The target is the probable chemoreceptor glutamine deamidase CheD from Natrialbaceae, possibly a single domain of it: MAEPTPIQVGISEYDFSTDGRPLVTNGVGSCVVVVLVDDKASVSGMLHFMLPESRQTGNRDHDAKFADTGIEEMIAAFEAHGGRLTRAWAKLAGGASMFDFDGFDVPIGEQNVEAARDILAAQDVPLRATDVGGNEGRQVTFEPSSGDLLVKTADGGVRRL

The starting antibody Fv, numbered sequentially along each chain, is: VH: EVQLVESGGGLVQPGGSLRLSCATSGYINPYTPTHWVRQAPGKGLEWVASILQKDGSTNYNQRFKGRFTISLDKSKRTAYLQMNSLRAEDTAVYYCASNYGLILLYWGQGTLVTVSS VL: DIQMTQSPSSLSASVGDRVTITCRASQSLDFLEVDLLHWYQQKPGKAPKVLISYASYLQSGVPSRFSGSGSGTDFTLTISSLQPEDFATYYCQHVLSIPTTFGQGTKVEIK

Predicted complex (target, then binder):
Amino acid sequence: MAEPTPIQVGISEYDFSTDGRPLVTNGVGSCVVVVLVDDKASVSGMLHFMLPESRQTGNRDHDAKFADTGIEEMIAAFEAHGGRLTRAWAKLAGGASMFDFDGFDVPIGEQNVEAARDILAAQDVPLRATDVGGNEGRQVTFEPSSGDLLVKTADGGVRRL
Amino acid sequence: EVQLVESGGGLVQPGGSLRLSCATSGYINPYTPTHWVRQAPGKGLEWVASILQKDGSTNYNQRFKGRFTISLDKSKRTAYLQMNSLRAEDTAVYYCASNYGLILLYWGQGTLVTVSS
Amino acid sequence: DIQMTQSPSSLSASVGDRVTITCRASQSLDFLEVDLLHWYQQKPGKAPKVLISYASYLQSGVPSRFSGSGSGTDFTLTISSLQPEDFATYYCQHVLSIPTTFGQGTKVEIK
Repeated sequence: MAEPTPIQVGISEYDFSTDGRPLVTNGVGSCVVVVLVDDKASVSGMLHFMLPESRQTGNRDHDAKFADTGIEEMIAAFEAHGGRLTRAWAKLAGGASMFDFDGFDVPIGEQNVEAARDILAAQDVPLRATDVGGNEGRQVTFEPSSGDLLVKTADGGVRRL
Repeated sequence: EVQLVESGGGLVQPGGSLRLSCATSGYINPYTPTHWVRQAPGKGLEWVASILQKDGSTNYNQRFKGRFTISLDKSKRTAYLQMNSLRAEDTAVYYCASNYGLILLYWGQGTLVTVSS
Repeated sequence: DIQMTQSPSSLSASVGDRVTITCRASQSLDFLEVDLLHWYQQKPGKAPKVLISYASYLQSGVPSRFSGSGSGTDFTLTISSLQPEDFATYYCQHVLSIPTTFGQGTKVEIK
């Protein structure tokens, strides 16, 4: 079996795996990673967003930067890939308290986590696991084959969710 | 929806003190700061201070260092701005505001502070 | 502190005119491809109201004649066809760091 090349998901992006390839994202500081999965359809999505809310209406063409528009857009794309939201579950990682910008003293990491929780709850998507908060950056990998989220920190620690 | 109502403004002599109140109703995310922003007559907006609902942590515009103190009474859902050693240049409308993310979405109607001898 | 400079300080215009207001920051407001700048409208005796967030995102309930553009240090608010209710003062704000600061304002008046 050829080793699958991971799908890279950048900051303010989302992408999907429909063939068992892992999804990986780096540079997760105060940003949050949302994984959305339909096991039956074999559809796994990963979103890496930066800010909790844009408060915009009607504009969808670049909105993965924000929880409100990014999760909405990822859900629409999830359904376009054959995923059904009524079967979906999610995992989160990120939301660290970092000095990656001063943001006029708003705790963006915590706000991002709460925004993701609120939006997923409003969509009735169960949240199965989280690795959020703290003060360290994360690399996050989702393995569709196991359903596991691997979280690696700068100190070399690895957690499997 | 979130509503903010300021009170406590009025006329005060230079060197005097006032305490402004900002009463909040509606849903408040615990990570949502409450801010004070002021506007001198005919002038622009100036950020004064903020306090985080969750833990009461504060930040100040350094221009007001030592004269203004922001505080919070969670049980009354009320933030306060204690202003001491007031000067004529502190004459302004004082707004309280609330944000989610980095956007100041909700504002009170403002309360006028006049510092005049 | 980051300085925010608006131009012009005031302007007079007629209903139906295209109006352009500029805002320049003393340093880049870009953070990971997001411009940390907002535009507010303030009518006399009223609190400010956000029109555009993050340089270009039109807020809910704001008419489509308002738009924002620019990046880095230079930003523009445009009103494509001025209406009677648009006569107000407009402010830009950066939210990159403490303290957040506002431009000095641009007053738009009826001609």

Every structure and binding outcome described here is computed rather than measured.

The first candidate, with heavy-chain L to V at position 102 and light-chain I to V at position 98, looks like a large step backward in predicted binding. In CDR-H3, leucine reaches target G103, F104, V106 and I108, whereas valine retains only V106. The light-chain valine keeps its contacts with target F104 and D105, so the shortened heavy-chain residue is the likelier cause.

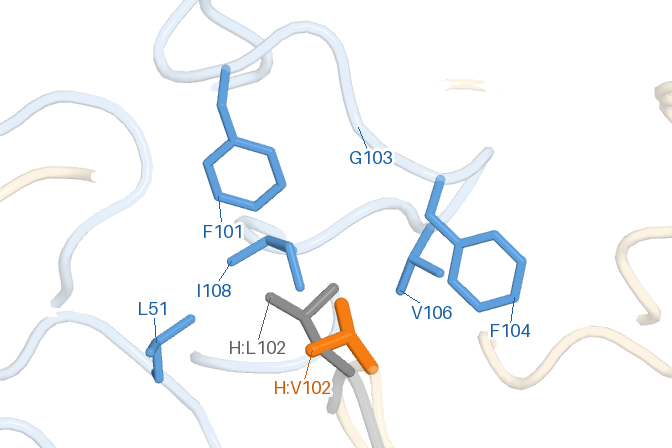
Heavy-chain L to V at position 102 beside target F104, V106 and I108, with the old side chain gray, the new one orange and the target blue. Throughout, dashed lines are the polar contacts of just the one model drawn; a bond that most other predictions lack is treated as absent in the text.

Heavy-chain N to Y at position 59, with heavy-chain Y to W at position 106, greatly weakens predicted binding. The CDR-H2 asparagine hydrogen-bonds to target D105, while the original tyrosine only grazes target R55. The mutant cannot be placed reliably on the target, so its contacts offer no explanation.

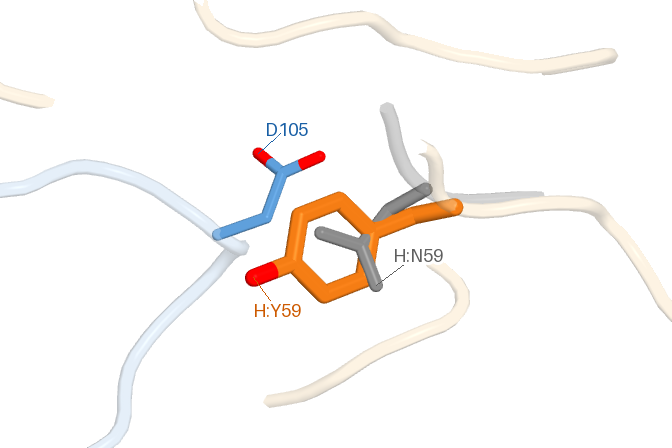
Heavy-chain N to Y at position 59, with target D105.

For heavy-chain T to A at position 32 and light-chain S to Y at position 97, predicted affinity is essentially unaltered. Both sites are peripheral: alanine skims target Q111 as threonine does, and tyrosine keeps only F104 of serine's faint contacts with target D102, G103 and F104.

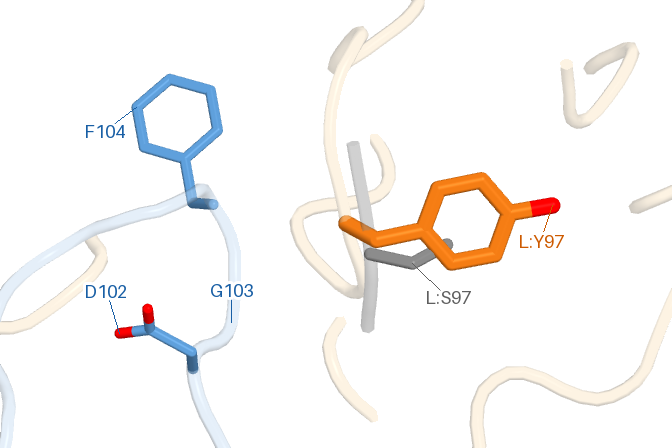
Light-chain S to Y at position 97, with target D102, G103 and F104.

The mutant with light-chain Y to V at position 57 and V to T at position 95 looks like a step backward in predicted binding. In CDR-L2, valine keeps target Q56 but loses the aromatic contact with F66. In CDR-L3, the more polar threonine scarcely meets target F104. Either loss of nonpolar contact could be responsible.

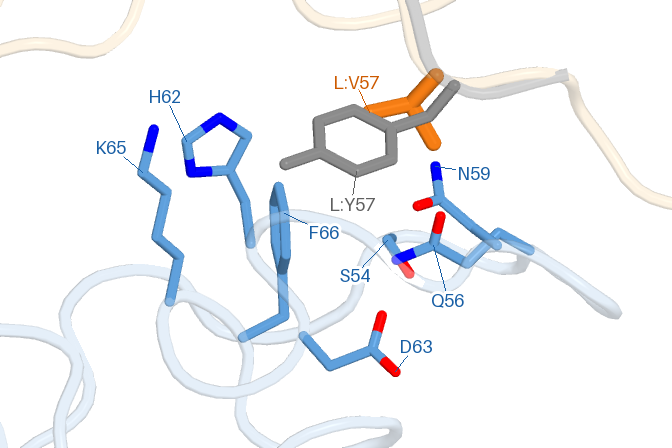
Light-chain Y to V at position 57, with target residues including Q56 and F66.

Light-chain L to F at position 32, with light-chain S to K at position 97, weakens predicted binding. Phenylalanine rests against target M50 as leucine does, but neighboring light-chain V34 loses that contact, perhaps through crowding by the rigid ring. The lysine finds no stable partner.

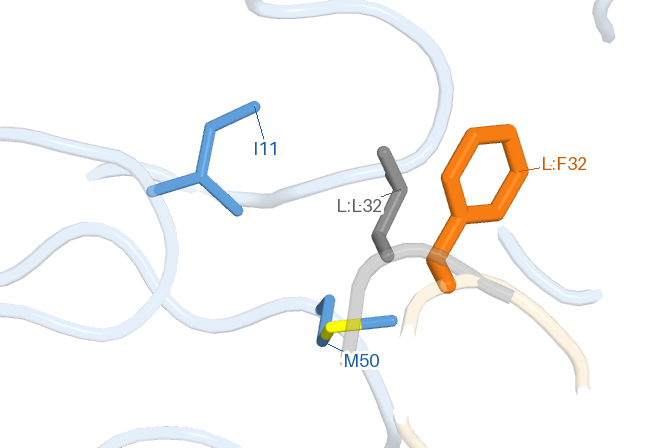
Light-chain L to F at position 32, with target I11 and M50.

With heavy-chain T to Q at position 58 and L to F at position 105, predicted affinity is about the same. Glutamine gives up only a marginal contact with target D105. Phenylalanine replaces leucine against target R55, whose long side chain can plausibly support either.

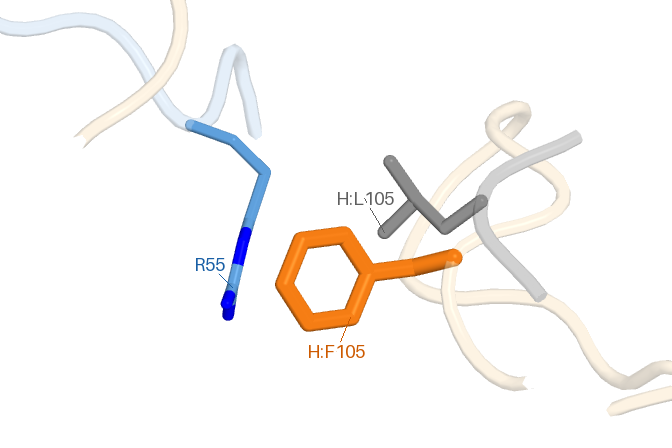
Heavy-chain L to F at position 105, with target R55.

The candidate carrying light-chain L to V at position 32 and V to K at position 95 looks like a wash in predicted binding. The new valine still meets target M50, while lysine trades contact with target F104 for a salt bridge to D105. Losses elsewhere, including the backbone hydrogen bond from heavy-chain G101 to target Q111, may offset that gain.

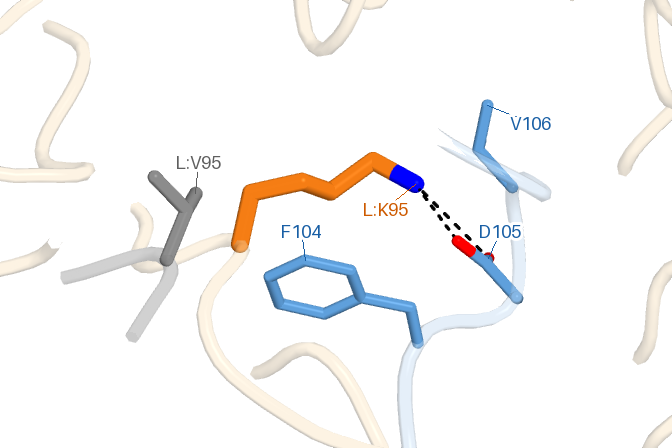
Light-chain V to K at position 95, with target F104, D105 and V106.

Light-chain L to M at position 32, with light-chain I to T at position 98, strengthens predicted binding. The flexible methionine keeps target M50 and extends to I11. Threonine preserves isoleucine's contact with target F104, and its hydroxyl allows hydrogen bonding to the backbone and side chain of D105. Either may contribute, and both are carried forward in the new running best.

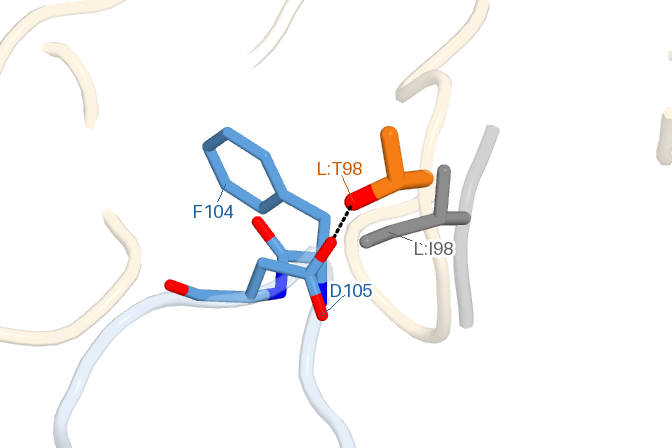
Light-chain I to T at position 98, with target F104 and D105.

For light-chain Y to M at position 57 and V to D at position 95, predicted affinity is severely compromised. Methionine keeps target Q56 and F66 but loses S54 and the hydrogen bond that tyrosine makes to D63 in the running best. Aspartate largely withdraws from target F104, and its charge is probably unwelcome near that ring and the acidic D105.

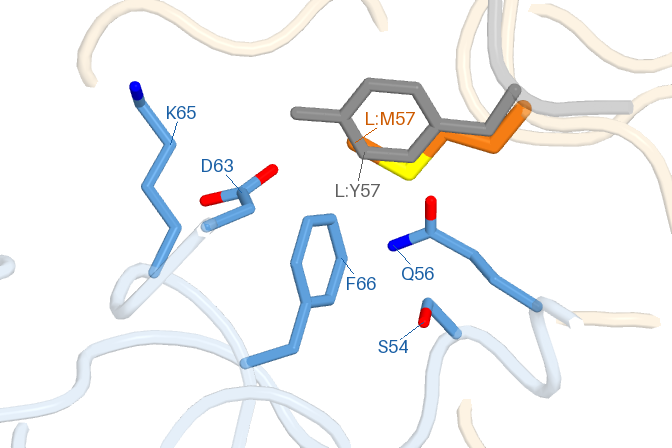
Light-chain Y to M at position 57, with target S54, Q56, D63, K65 and F66.

The mutant with heavy-chain N to R at position 29 and light-chain F to Y at position 31 looks like an improvement in predicted binding. In CDR-H1, asparagine contacts only target E114, whereas the longer, positive arginine adds A115 and salt bridges to E53 and D118. Heavy-chain Y31 and Y100 also gain hydrogen bonds to target E114 and E53, respectively. The light-chain tyrosine simply preserves contact with target M50 and F101, so arginine is the likelier contributor. Both mutations join the running best.

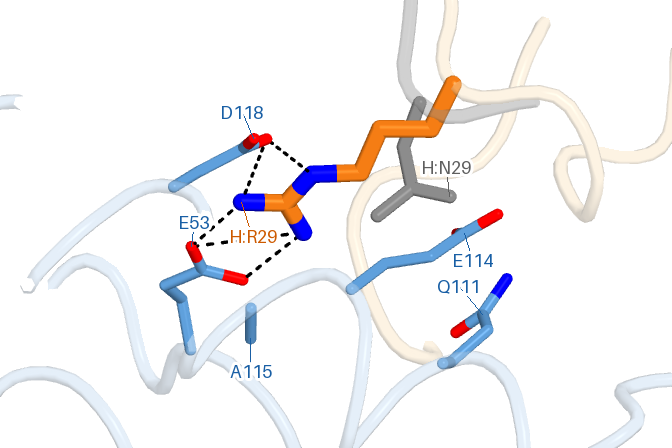
Heavy-chain N to R at position 29, with target E53, Q111, E114, A115 and D118.

Heavy-chain R to N at position 29, with heavy-chain P to E at position 30, weakens predicted binding. The reversion removes the salt bridges, leaving only target E114. Glutamate loses proline's slight contact with E114 and brings negative charge toward an acidic patch, so both mutations may be costly.

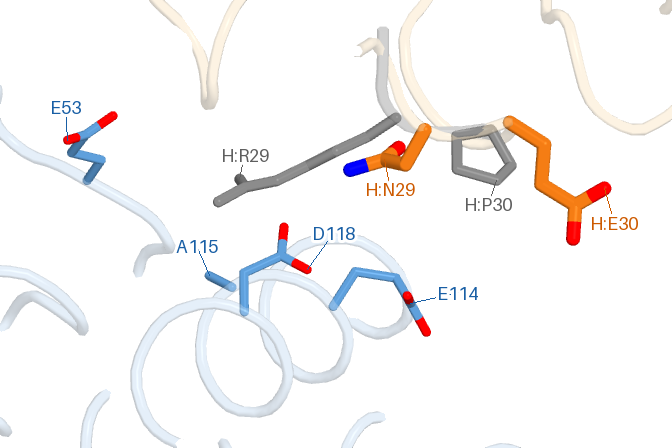
Heavy-chain R to N at position 29 and P to E at position 30, with target E53, E114, A115 and D118.

With heavy-chain N to Y at position 99 and light-chain T to S at position 100, predicted affinity is little changed. Tyrosine firms up a faint contact with target V106, and serine exchanges target F104 for hydrogen bonds to D105. Heavy-chain L104 also loses target F104, so gains and losses may cancel.

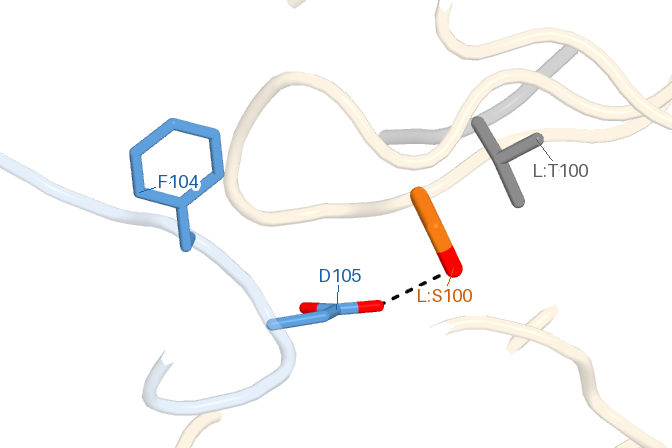
Light-chain T to S at position 100, with target F104 and D105.

The candidate with heavy-chain R to Y at position 29 and Y to H at position 106 looks like a major step backward in predicted binding. The new tyrosine meets target E114 and hydrogen-bonds to D118 but, being neutral, cannot replace the salt bridges. Histidine loses a slight contact with target R55. Both candidates altering heavy-chain Y106 fare very poorly, which may reflect a structural role, although neither isolates it.

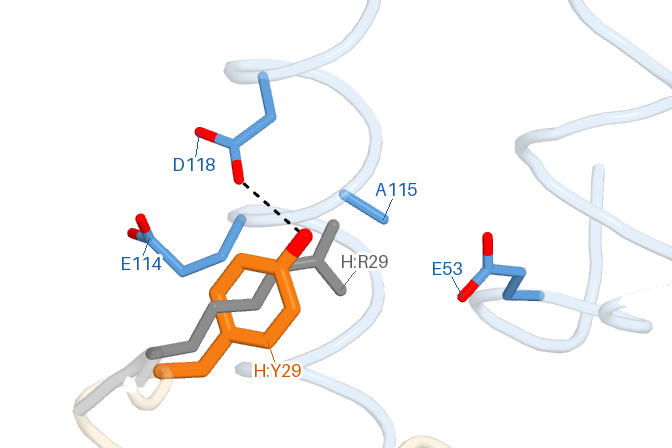
Heavy-chain R to Y at position 29, with target E53, E114, A115 and D118.

Light-chain Y to D at position 54, with light-chain S to N at position 60, weakens predicted binding. The short, charged aspartate hardly reaches target F66, against which tyrosine lies. Asparagine turns a glancing contact with target T57 into a hydrogen bond, apparently too little to compensate, and light-chain S53 loses its bond to the backbone of target S54.

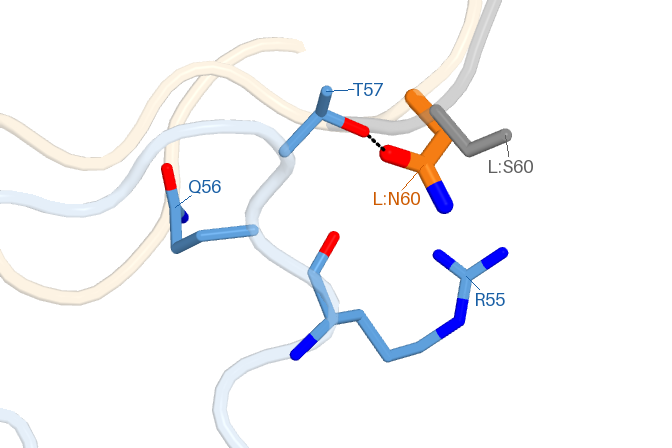
Light-chain S to N at position 60, with target R55, Q56 and T57.

For heavy-chain Y to S at position 31 and light-chain Q to M at position 93, predicted affinity is roughly unaltered. Serine gives up the ring's packing against target E110 and E114 but keeps P107 and forms side-chain hydrogen bonds to Q111 and E114. Methionine draws closer to target F104 than glutamine does. These exchanges appear to balance, and the running best stands.

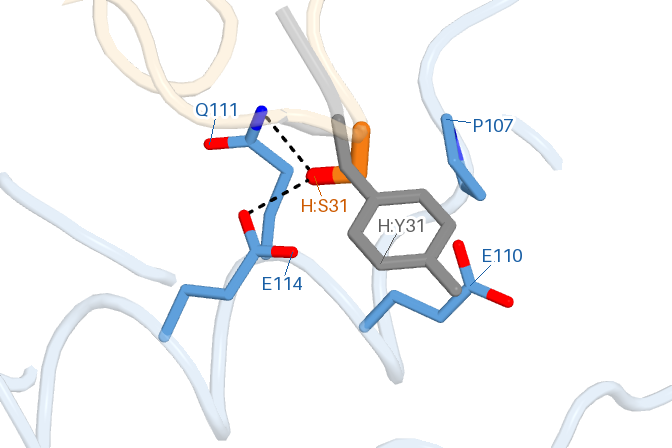
Heavy-chain Y to S at position 31, with target P107, E110, Q111 and E114.

The best design overall combines heavy-chain R29 with light-chain Y31, M32 and T98. Its interface is modelled with confidence, and its predicted binding is far better than that of the starting Fv: VH: EVQLVESGGGLVQPGGSLRLSCATSGYIRPYTPTHWVRQAPGKGLEWVASILQKDGSTNYNQRFKGRFTISLDKSKRTAYLQMNSLRAEDTAVYYCASNYGLILLYWGQGTLVTVSS VL: DIQMTQSPSSLSASVGDRVTITCRASQSLDYMEVDLLHWYQQKPGKAPKVLISYASYLQSGVPSRFSGSGSGTDFTLTISSLQPEDFATYYCQHVLSTPTTFGQGTKVEIK

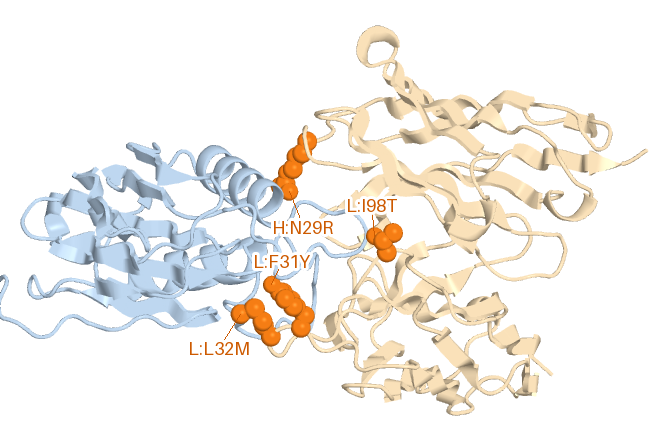
The final complex, with the target pale blue, the binder pale orange and side chains that differ from the start as orange spheres.

Since every mutation is tested in a pair, preferences at single positions remain inferences. The predictions favor a long, positive side chain at heavy-chain position 29, facing target E53, E114 and D118. Along the target loop from F101 to P107, they favor leucine at heavy-chain position 102 and nonpolar contact around F104, with small hydrogen-bonding residues, heavy-chain N59 and light-chain T98, beside D105. Near target I11 and M50, they favor a flexible methionine at light-chain position 32, next to an aromatic residue at 31. Tyrosines at light-chain positions 54 and 57 suit target F66, with the latter also bonding to D63.

The predictions disfavor shortening heavy-chain L102, replacing those two tyrosines and placing acidic residues at heavy-chain position 30 or light-chain position 95, and they suggest caution at heavy-chain Y106. New polar contacts bring no clear predicted benefit when they come at the expense of existing packing.